Interviewer: What is the target, and where does the binder sit on it?

Designer: It is an XRE family transcriptional regulator from Mycobacteriales. The site spans helices and loops, with leucine, tryptophan and isoleucine among many positively charged side chains. Every structure and outcome here is computed, not measured.

Interviewer: The target's sequence is: MALMPDLERDLRSIPAQRELLQLRLLRTVAHAVDAGIPQRVIAANLGVAQPEVSRIVKKLRLQPWARRRSPREVLLEHAAQLIDHDAMMTELTAWDYTYGHDADDDPIGDSYIRGSWDQIERAGDLLSDEDYRALLDATADRRAQANAR

The starting minibinder, of 94 residues, is: SNFEDRYTEEEVEEQIDELLDPFEDGLASPEELLNGFVTNLADSRLTYKEFLKVLKKKVEERGSKVFEKVFEEYKVKAMKYMKEHPEKFPGKLQ

Folding the sequences together gives this model.
Amino acid sequence: MALMPDLERDLRSIPAQRELLQLRLLRTVAHAVDAGIPQRVIAANLGVAQPEVSRIVKKLRLQPWARRRSPREVLLEHAAQLIDHDAMMTELTAWDYTYGHDADDDPIGDSYIRGSWDQIERAGDLLSDEDYRALLDATADRRAQANAR
Amino acid sequence: SNFEDRYTEEEVEEQIDELLDPFEDGLASPEELLNGFVTNLADSRLTYKEFLKVLKKKVEERGSKVFEKVFEEYKVKAMKYMKEHPEKFPGKLQ
């Protein structure tokens, strides 16, 4: 049975919104902490217990990169209908990717270290084949230059 | 700084996975991963030796040579950092 277009859109959008909410929660707590807001006040405004805010603060201390935007986040924002297609493609086309490589002492190549470009390669349903091809074409010179070292 | 606020072994294990996953996905660099392990140890209830046992277990669960290399690099970085900042690691070198 084919899904109605509105339902199909919601079934794709809601999981993206859920994942984005978790990312934005981390960043909102980070901004509040940087502004000097006490954890008890942060918890009160979020409607959660203070130990939950303390856990988030500890996570941010362990994972400072969680404050950074990522290619996956851009894909999720488009799926969540927070940005349009042109905005997504503009940002992904301009992205300063890191690229995957094999581990130094792995001559057979069975230990692969991923870069941020691998988020595009692993986008799945978040990125159409057409858009993936457009990104490949738009980034070809930069990828060739990265491979040449 | 309060011991009750420091991570339990169970929390350390969970946080190691939360560090390894972004690294495996290309979201974190090797340096950021290693710094995260050092911070996890410093903020935990575990000694260095206890932390190494937990980290080795999690690395072996992943079953790849890249994670074995990460484990060896962590040992060097953590020892160097603890020697340079002993006040941050009371009781860790026992």

Binder Ser64 grazes target Ser111, while Val66 rests against target Ser111 and Ile113. Does Ser64→Thr + Val66→Ile gain or lose affinity?

Designer: It loses a great deal of predicted affinity, so the start remains our reference, the best design so far. The candidate has no reliable pose, so contacts cannot explain why.

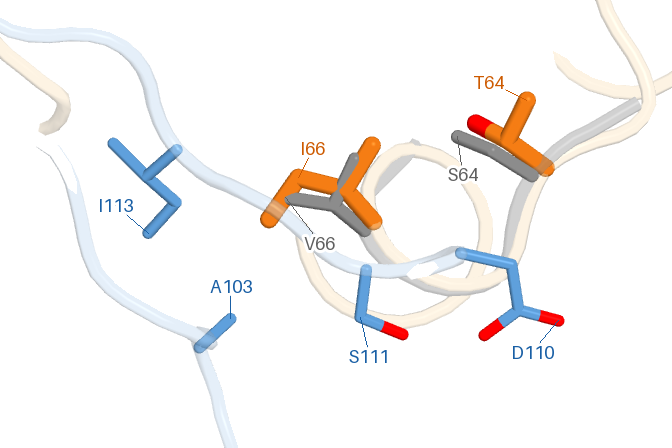
Val66→Ile + Ser64→Thr, old side chains gray and new ones orange, with target Ala103, Asp110, Ser111 and Ile113 in blue. The close-ups each come from a single predicted structure, whose polar contacts are dashed; the discussion ignores those that don't recur across predictions.

Interviewer: Binder Asp25 forms a salt bridge with target Arg122. Loop residue Leu27 touches target Gln119 and makes a backbone hydrogen bond to Arg68, and Gly36 skims target Leu62. Does Asp25→Glu + Leu27→Phe + Gly36→Ser undermine that?

Designer: No, it builds on it, with a large predicted gain, and becomes the reference. The bridge and backbone bond persist, Phe27 adds target Ser70 and Arg72, and Ser36 hydrogen-bonds to target Leu62's backbone and meets Trp65. The broad ring and small hydroxyl probably fill unused space, though the credit cannot be divided.

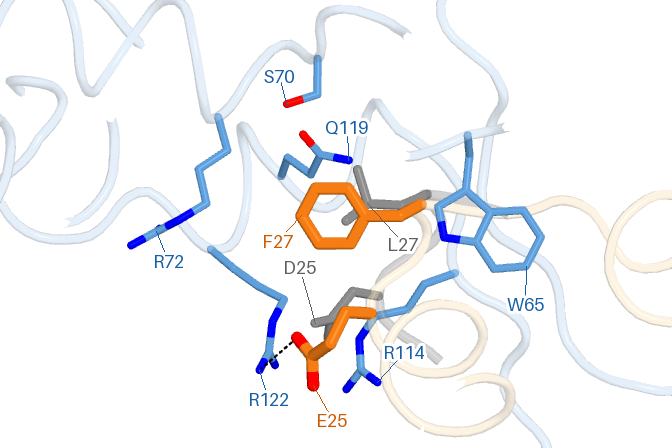
Leu27→Phe + Asp25→Glu, with target Ser70, Arg72, Gln119 and Arg122.

Interviewer: Beside that Phe27, binder Ala28 touches target Trp65. Is the binder worse after Phe27→Tyr + Ala28→Phe?

Designer: Yes, it is predicted to bind far worse. Both new rings lie against target Trp65, while binder Glu32 and Ser36 lose it, and Tyr27 gives up target Gln119. Despite new bonds elsewhere, the bulk may disrupt the fit around the tryptophan.

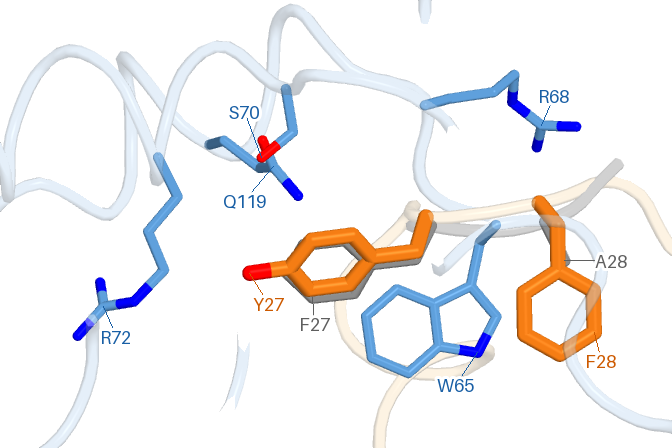
Phe27→Tyr + Ala28→Phe, with target Trp65, Arg68, Ser70 and Arg72.

Interviewer: In the binder's first helix, Leu19 contacts target Leu62, Gln63 and Trp65. In its second, Pro30 contacts target Ile113. Which way, if any, would Leu19→Thr + Pro30→Leu move binding?

Designer: Upward in the prediction, making this the reference. Thr19 keeps target Gln63 and Trp65, and Leu30 only brushes Ile113. Binder Lys65 and Lys69 pick up target Asp110 and Ala103, respectively. Both edited positions lose contact, so local packing doesn't explain the gain.

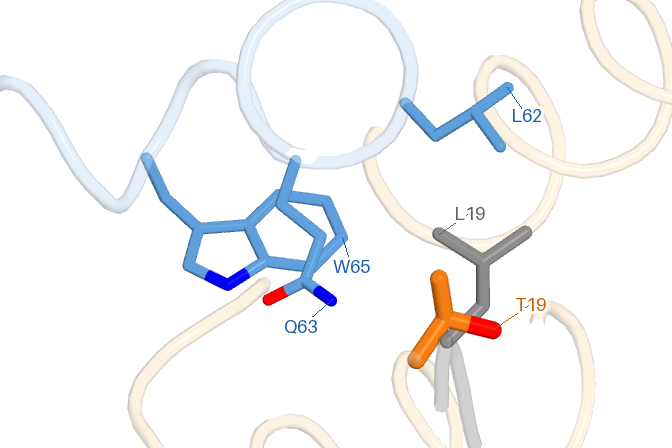
Leu19→Thr, with target Leu62, Gln63 and Trp65.

Interviewer: Binder Tyr7 lies against target Lys58 and Leu62, Asp43 pairs with target Arg61, and Lys69 touches target Ala103. Verdict on Tyr7→Trp + Asp43→Tyr + Lys69→Leu?

Designer: Strongly detrimental, as modelled. Trp7 keeps the same partners, Tyr43 contacts target Lys58, Arg61 and Leu62, and Leu69 hardly reaches the target. Trading the Arg61 salt bridge for a hydrogen bond may be part of the cost.

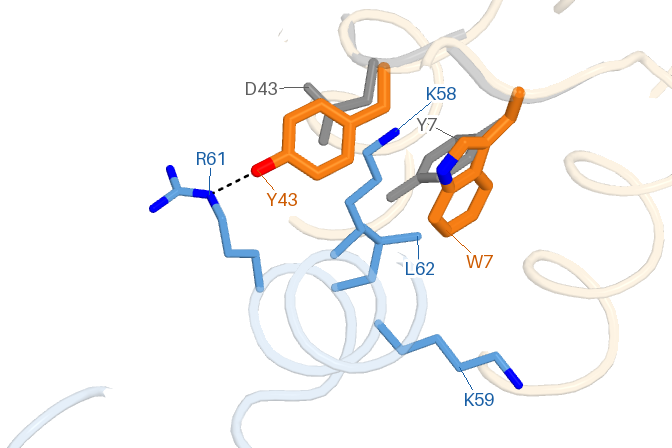
Tyr7→Trp + Asp43→Tyr, with target Lys58, Arg61 and Leu62, the old binder overlaid on the new pose.

Interviewer: Binder Glu25 pairs with target Arg122, Phe27 covers target Ser70, Arg72 and Gln119, and Lys65 touches target Asp110 and Ser111. Does affinity rise or fall with Glu25→Asp + Phe27→Ile + Lys65→Asp?

Designer: Predicted affinity falls. Asp25 keeps the bridge, but Ile27 exchanges target Ser70 and Arg72 for Trp65, and binder Asp65 sits near target Asp110. Repulsion between those acids and the missing ring could both contribute.

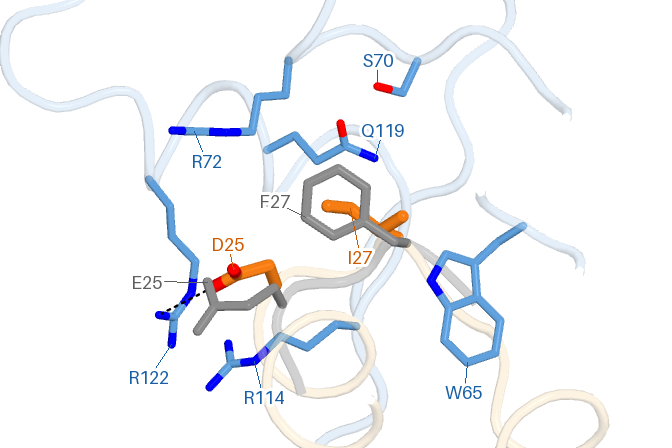
Phe27→Ile + Glu25→Asp, with target Trp65, Ser70, Arg72 and Arg122.

Interviewer: Does Glu25→Asp + Phe27→Leu, restoring two starting residues, undermine what the reference does around target Arg122, Ser70 and Arg72?

Designer: Yes, modelled binding weakens. Asp25 still bridges to target Arg122, and Leu27 retains target Arg68 and Gln119 but misses Ser70 and Arg72. That suggests the ring's reach matters, although the shorter acid may count too.

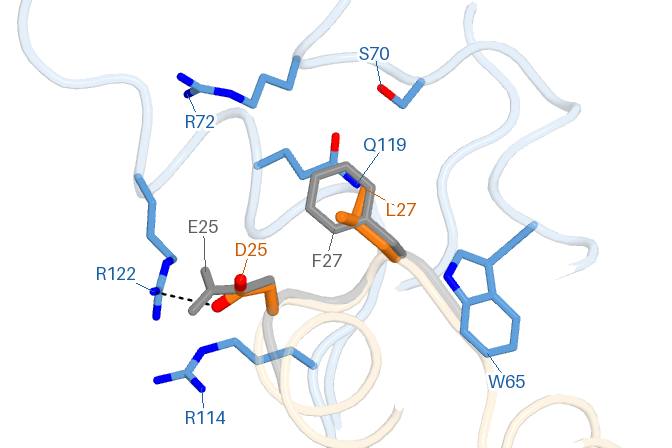
Phe27→Leu + Glu25→Asp, with target Ser70, Arg72, Gln119 and Arg122.

Interviewer: Binder Glu24 has a backbone hydrogen bond to target Arg114, and Val66, in the fourth helix, nestles against target Ser111, Tyr112 and Ile113. Is Glu24→Tyr + Val66→His a worse binder?

Designer: Yes, a much worse one by prediction. Tyr24 keeps a backbone bond to target Arg114 and touches Ile113, but His66 finds no lasting partner. A larger, polar ring probably fits poorly where valine sits.

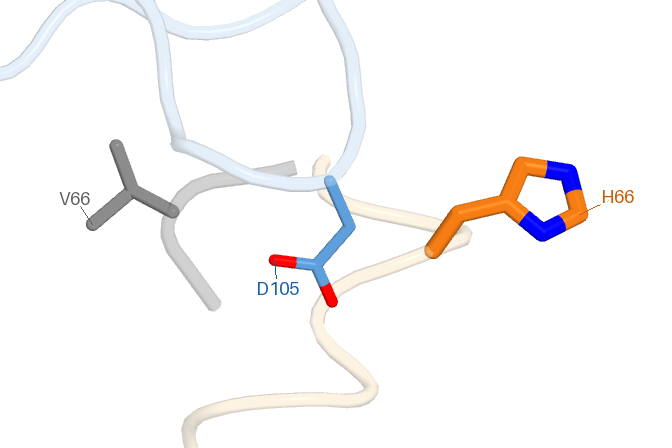
Val66→His, with target Asp105, the old binder overlaid on the new pose.

Interviewer: Binder Thr19 touches target Gln63 and Trp65, and loop residue Gly26 skims target Arg114, Gly115, Ser116 and Gln119. Where would Thr19→Val + Gly26→Gln move binding?

Designer: Sharply downward, as computed. Val19 keeps threonine's partners, while Gln26 only grazes target Gln119. Binder Pro22 loses target Trp65, and Phe27 loses target Arg72. Glycine may permit a loop shape that positions its neighbours.

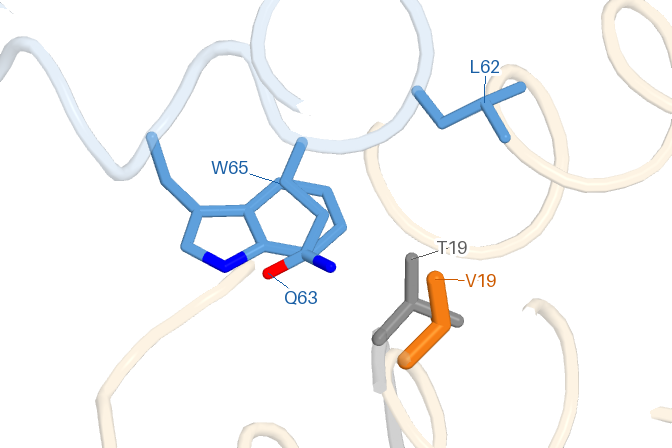
Thr19→Val, with target Leu62, Gln63 and Trp65.

Interviewer: Binder Phe27 spans target Ser70, Arg72 and Gln119, while Leu30 brushes target Ile113. Your verdict on Phe27→Thr + Leu30→Val?

Designer: Detrimental to predicted binding. Thr27 hydrogen-bonds to target Gln119 and touches Trp65 but leaves Ser70 and Arg72. Val30 has no stable contact, and binder Glu25 loses its bridge. A small polar group seems a poor substitute for the ring.

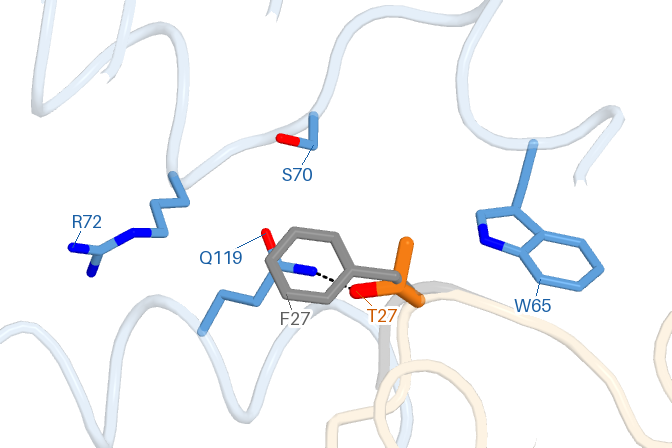
Phe27→Thr, with target Trp65, Ser70, Arg72 and Gln119.

Interviewer: Binder Tyr7 rests on target Lys58 and Leu62, and Glu32 touches target Trp65 and pairs with Arg68. Does Tyr7→Gln + Glu32→Gln gain or lose affinity?

Designer: It is expected to lose affinity. Gln7 scarcely reaches target Leu62. Gln32 keeps target Trp65 but, being neutral, forfeits the salt bridge, and binder Phe27 loses its bond to Arg68 too. Lost packing or lost charge could be responsible.

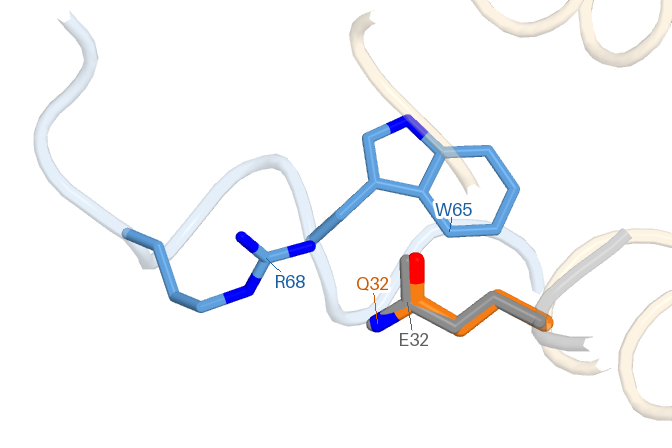
Glu32→Gln, with target Trp65 and Arg68.

Interviewer: Binder Phe23 contacts target Ile113, Ser36 holds target Leu62 and Trp65, and Lys65 meets target Asp110 and Ser111. Does Phe23→His + Ser36→Val + Lys65→Ala undermine the reference?

Designer: Yes, severely, in the prediction. No dependable pose emerges, so I can only suspect the combined removal of a hydrophobic ring, a hydroxyl and a positive charge.

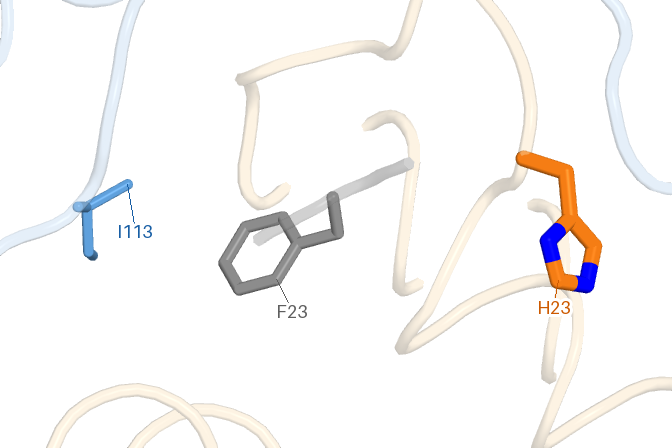
Phe23→His, with target Ile113, the candidate overlaid on the reference's pose.

Interviewer: Binder Glu32 engages target Arg68 and Trp65, and Lys69 touches target Ala103. Is binding worse after Glu32→Lys + Lys69→Phe?

Designer: Yes, computed binding is far worse, and the candidate cannot be placed with confidence. Lysine would plausibly repel target Arg68, but its effect isn't separable from the phenylalanine's.

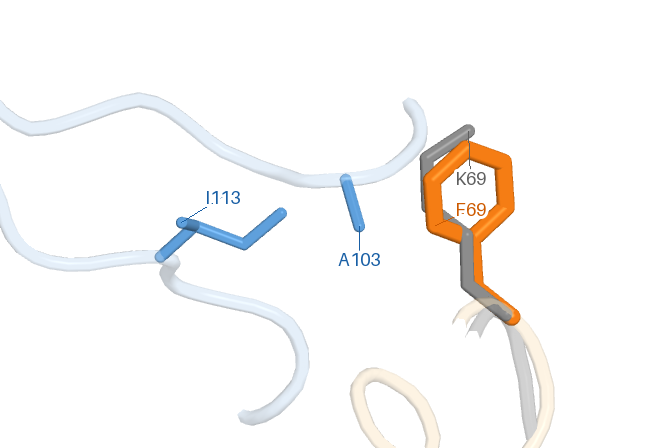
Lys69→Phe, with target Ala103 and Ile113, the candidate overlaid on the reference's pose.

Interviewer: Binder Thr19 meets target Gln63 and Trp65, and Ser36 bonds to target Leu62's backbone. In what direction would Thr19→Leu + Ser36→Ala take binding?

Designer: Downward, as modelled. Leu19 regains target Leu62, but Ala36 lacks the hydrogen bond and only skims target Leu62 and Trp65. That is consistent with the hydroxyl helping, though restoring leucine may also cost something.

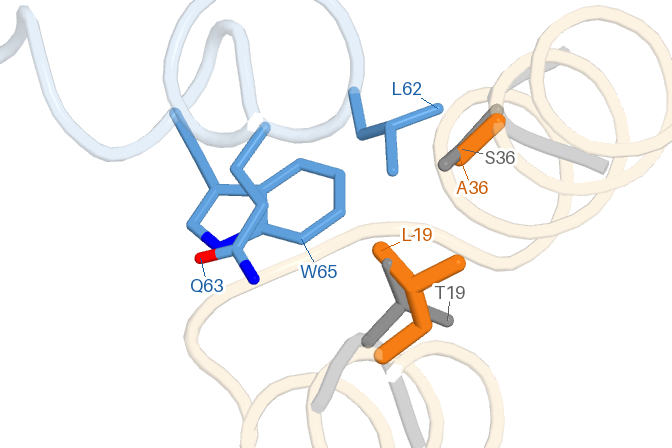
Thr19→Leu + Ser36→Ala, with target Leu62, Gln63 and Trp65.

Interviewer: Binder Pro22 lies against target Trp65, Glu25 pairs with target Arg122, and Asn40 touches target Leu62. Verdict on Pro22→Asn + Glu25→Asp + Asn40→Leu?

Designer: Predicted to be detrimental. All three keep their partners, and Asn22 adds a hydrogen bond to target Trp65. Binder Thr19 and Val66 lose target Gln63 and Tyr112, respectively, but other contacts form, leaving no clear explanation.

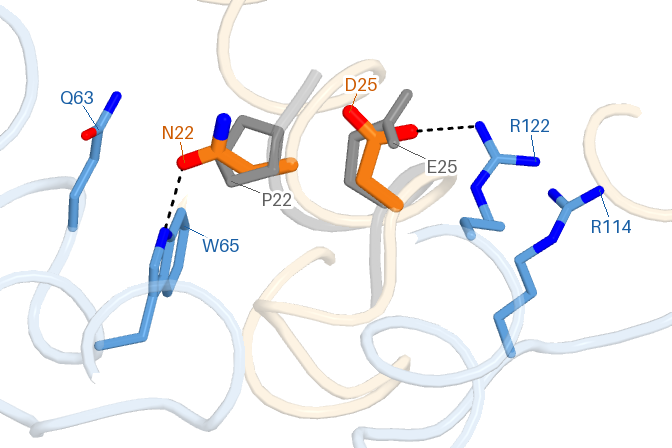
Glu25→Asp + Pro22→Asn, with target Gln63, Trp65, Arg114 and Arg122.

Interviewer: Binder Tyr7, Gln15 and Ser36 all contact target Leu62, with Tyr7 also on target Lys58. Does Tyr7→Ile + Gln15→Tyr + Ser36→Asn gain or lose affinity?

Designer: The predicted loss is large. Asn36 preserves serine's contacts, and Tyr15 bonds to target Arg55's backbone while touching Lys58, Lys59 and Leu62. Ile7, however, only grazes target Lys58. Perhaps the new ring cannot make up for the one removed.

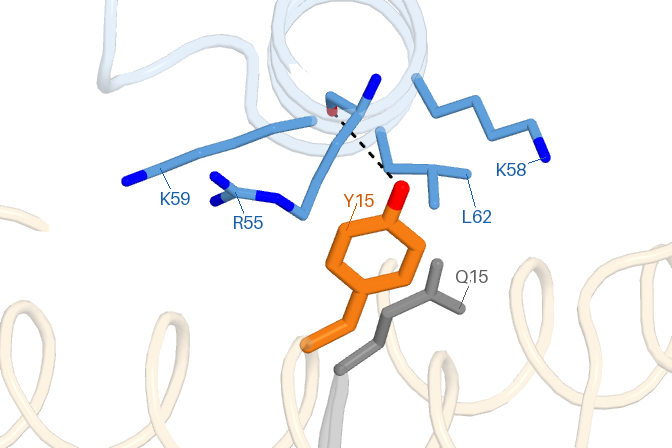
Gln15→Tyr, with target Arg55, Lys58, Lys59 and Leu62.

Interviewer: Which design comes out best?

Designer: The one carrying Leu19→Thr + Asp25→Glu + Leu27→Phe + Pro30→Leu + Gly36→Ser. It is predicted to bind far better than the start, with a confidently modelled interface.

Its sequence is: SNFEDRYTEEEVEEQIDETLDPFEEGFASLEELLNSFVTNLADSRLTYKEFLKVLKKKVEERGSKVFEKVFEEYKVKAMKYMKEHPEKFPGKLQ

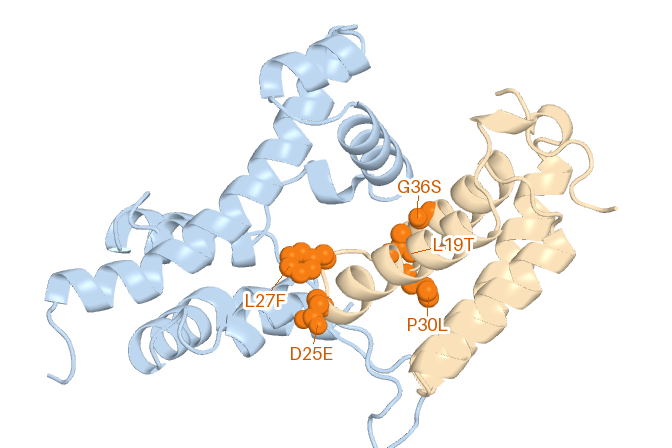
The whole final complex, target pale blue and binder pale orange, with side chains that differ from the start as orange spheres.

Interviewer: What does this target want from a binder?

Designer: The edits come in groups, so each preference is an inference. Around target Leu62 and Trp65, the predictions favor compact binder residues, Thr19, Pro22, Ala28 and a hydrogen-bonding Ser36, with aromatic Tyr7 over target Lys58 and Leu62. They favor Gly26 and Phe27 in the binder's loop, the ring spanning target Ser70, Arg72 and Gln119, and hydrophobic Phe23 and Val66 against target Ile113. Binder acids Glu25, Glu32 and Asp43 answer target Arg122, Arg68 and Arg61, respectively.

The predictions disfavor removing those charges, crowding target Trp65 with rings, placing an acid beside target Asp110, or enlarging binder Val66. Extra contacts alone are no guarantee of better predicted binding.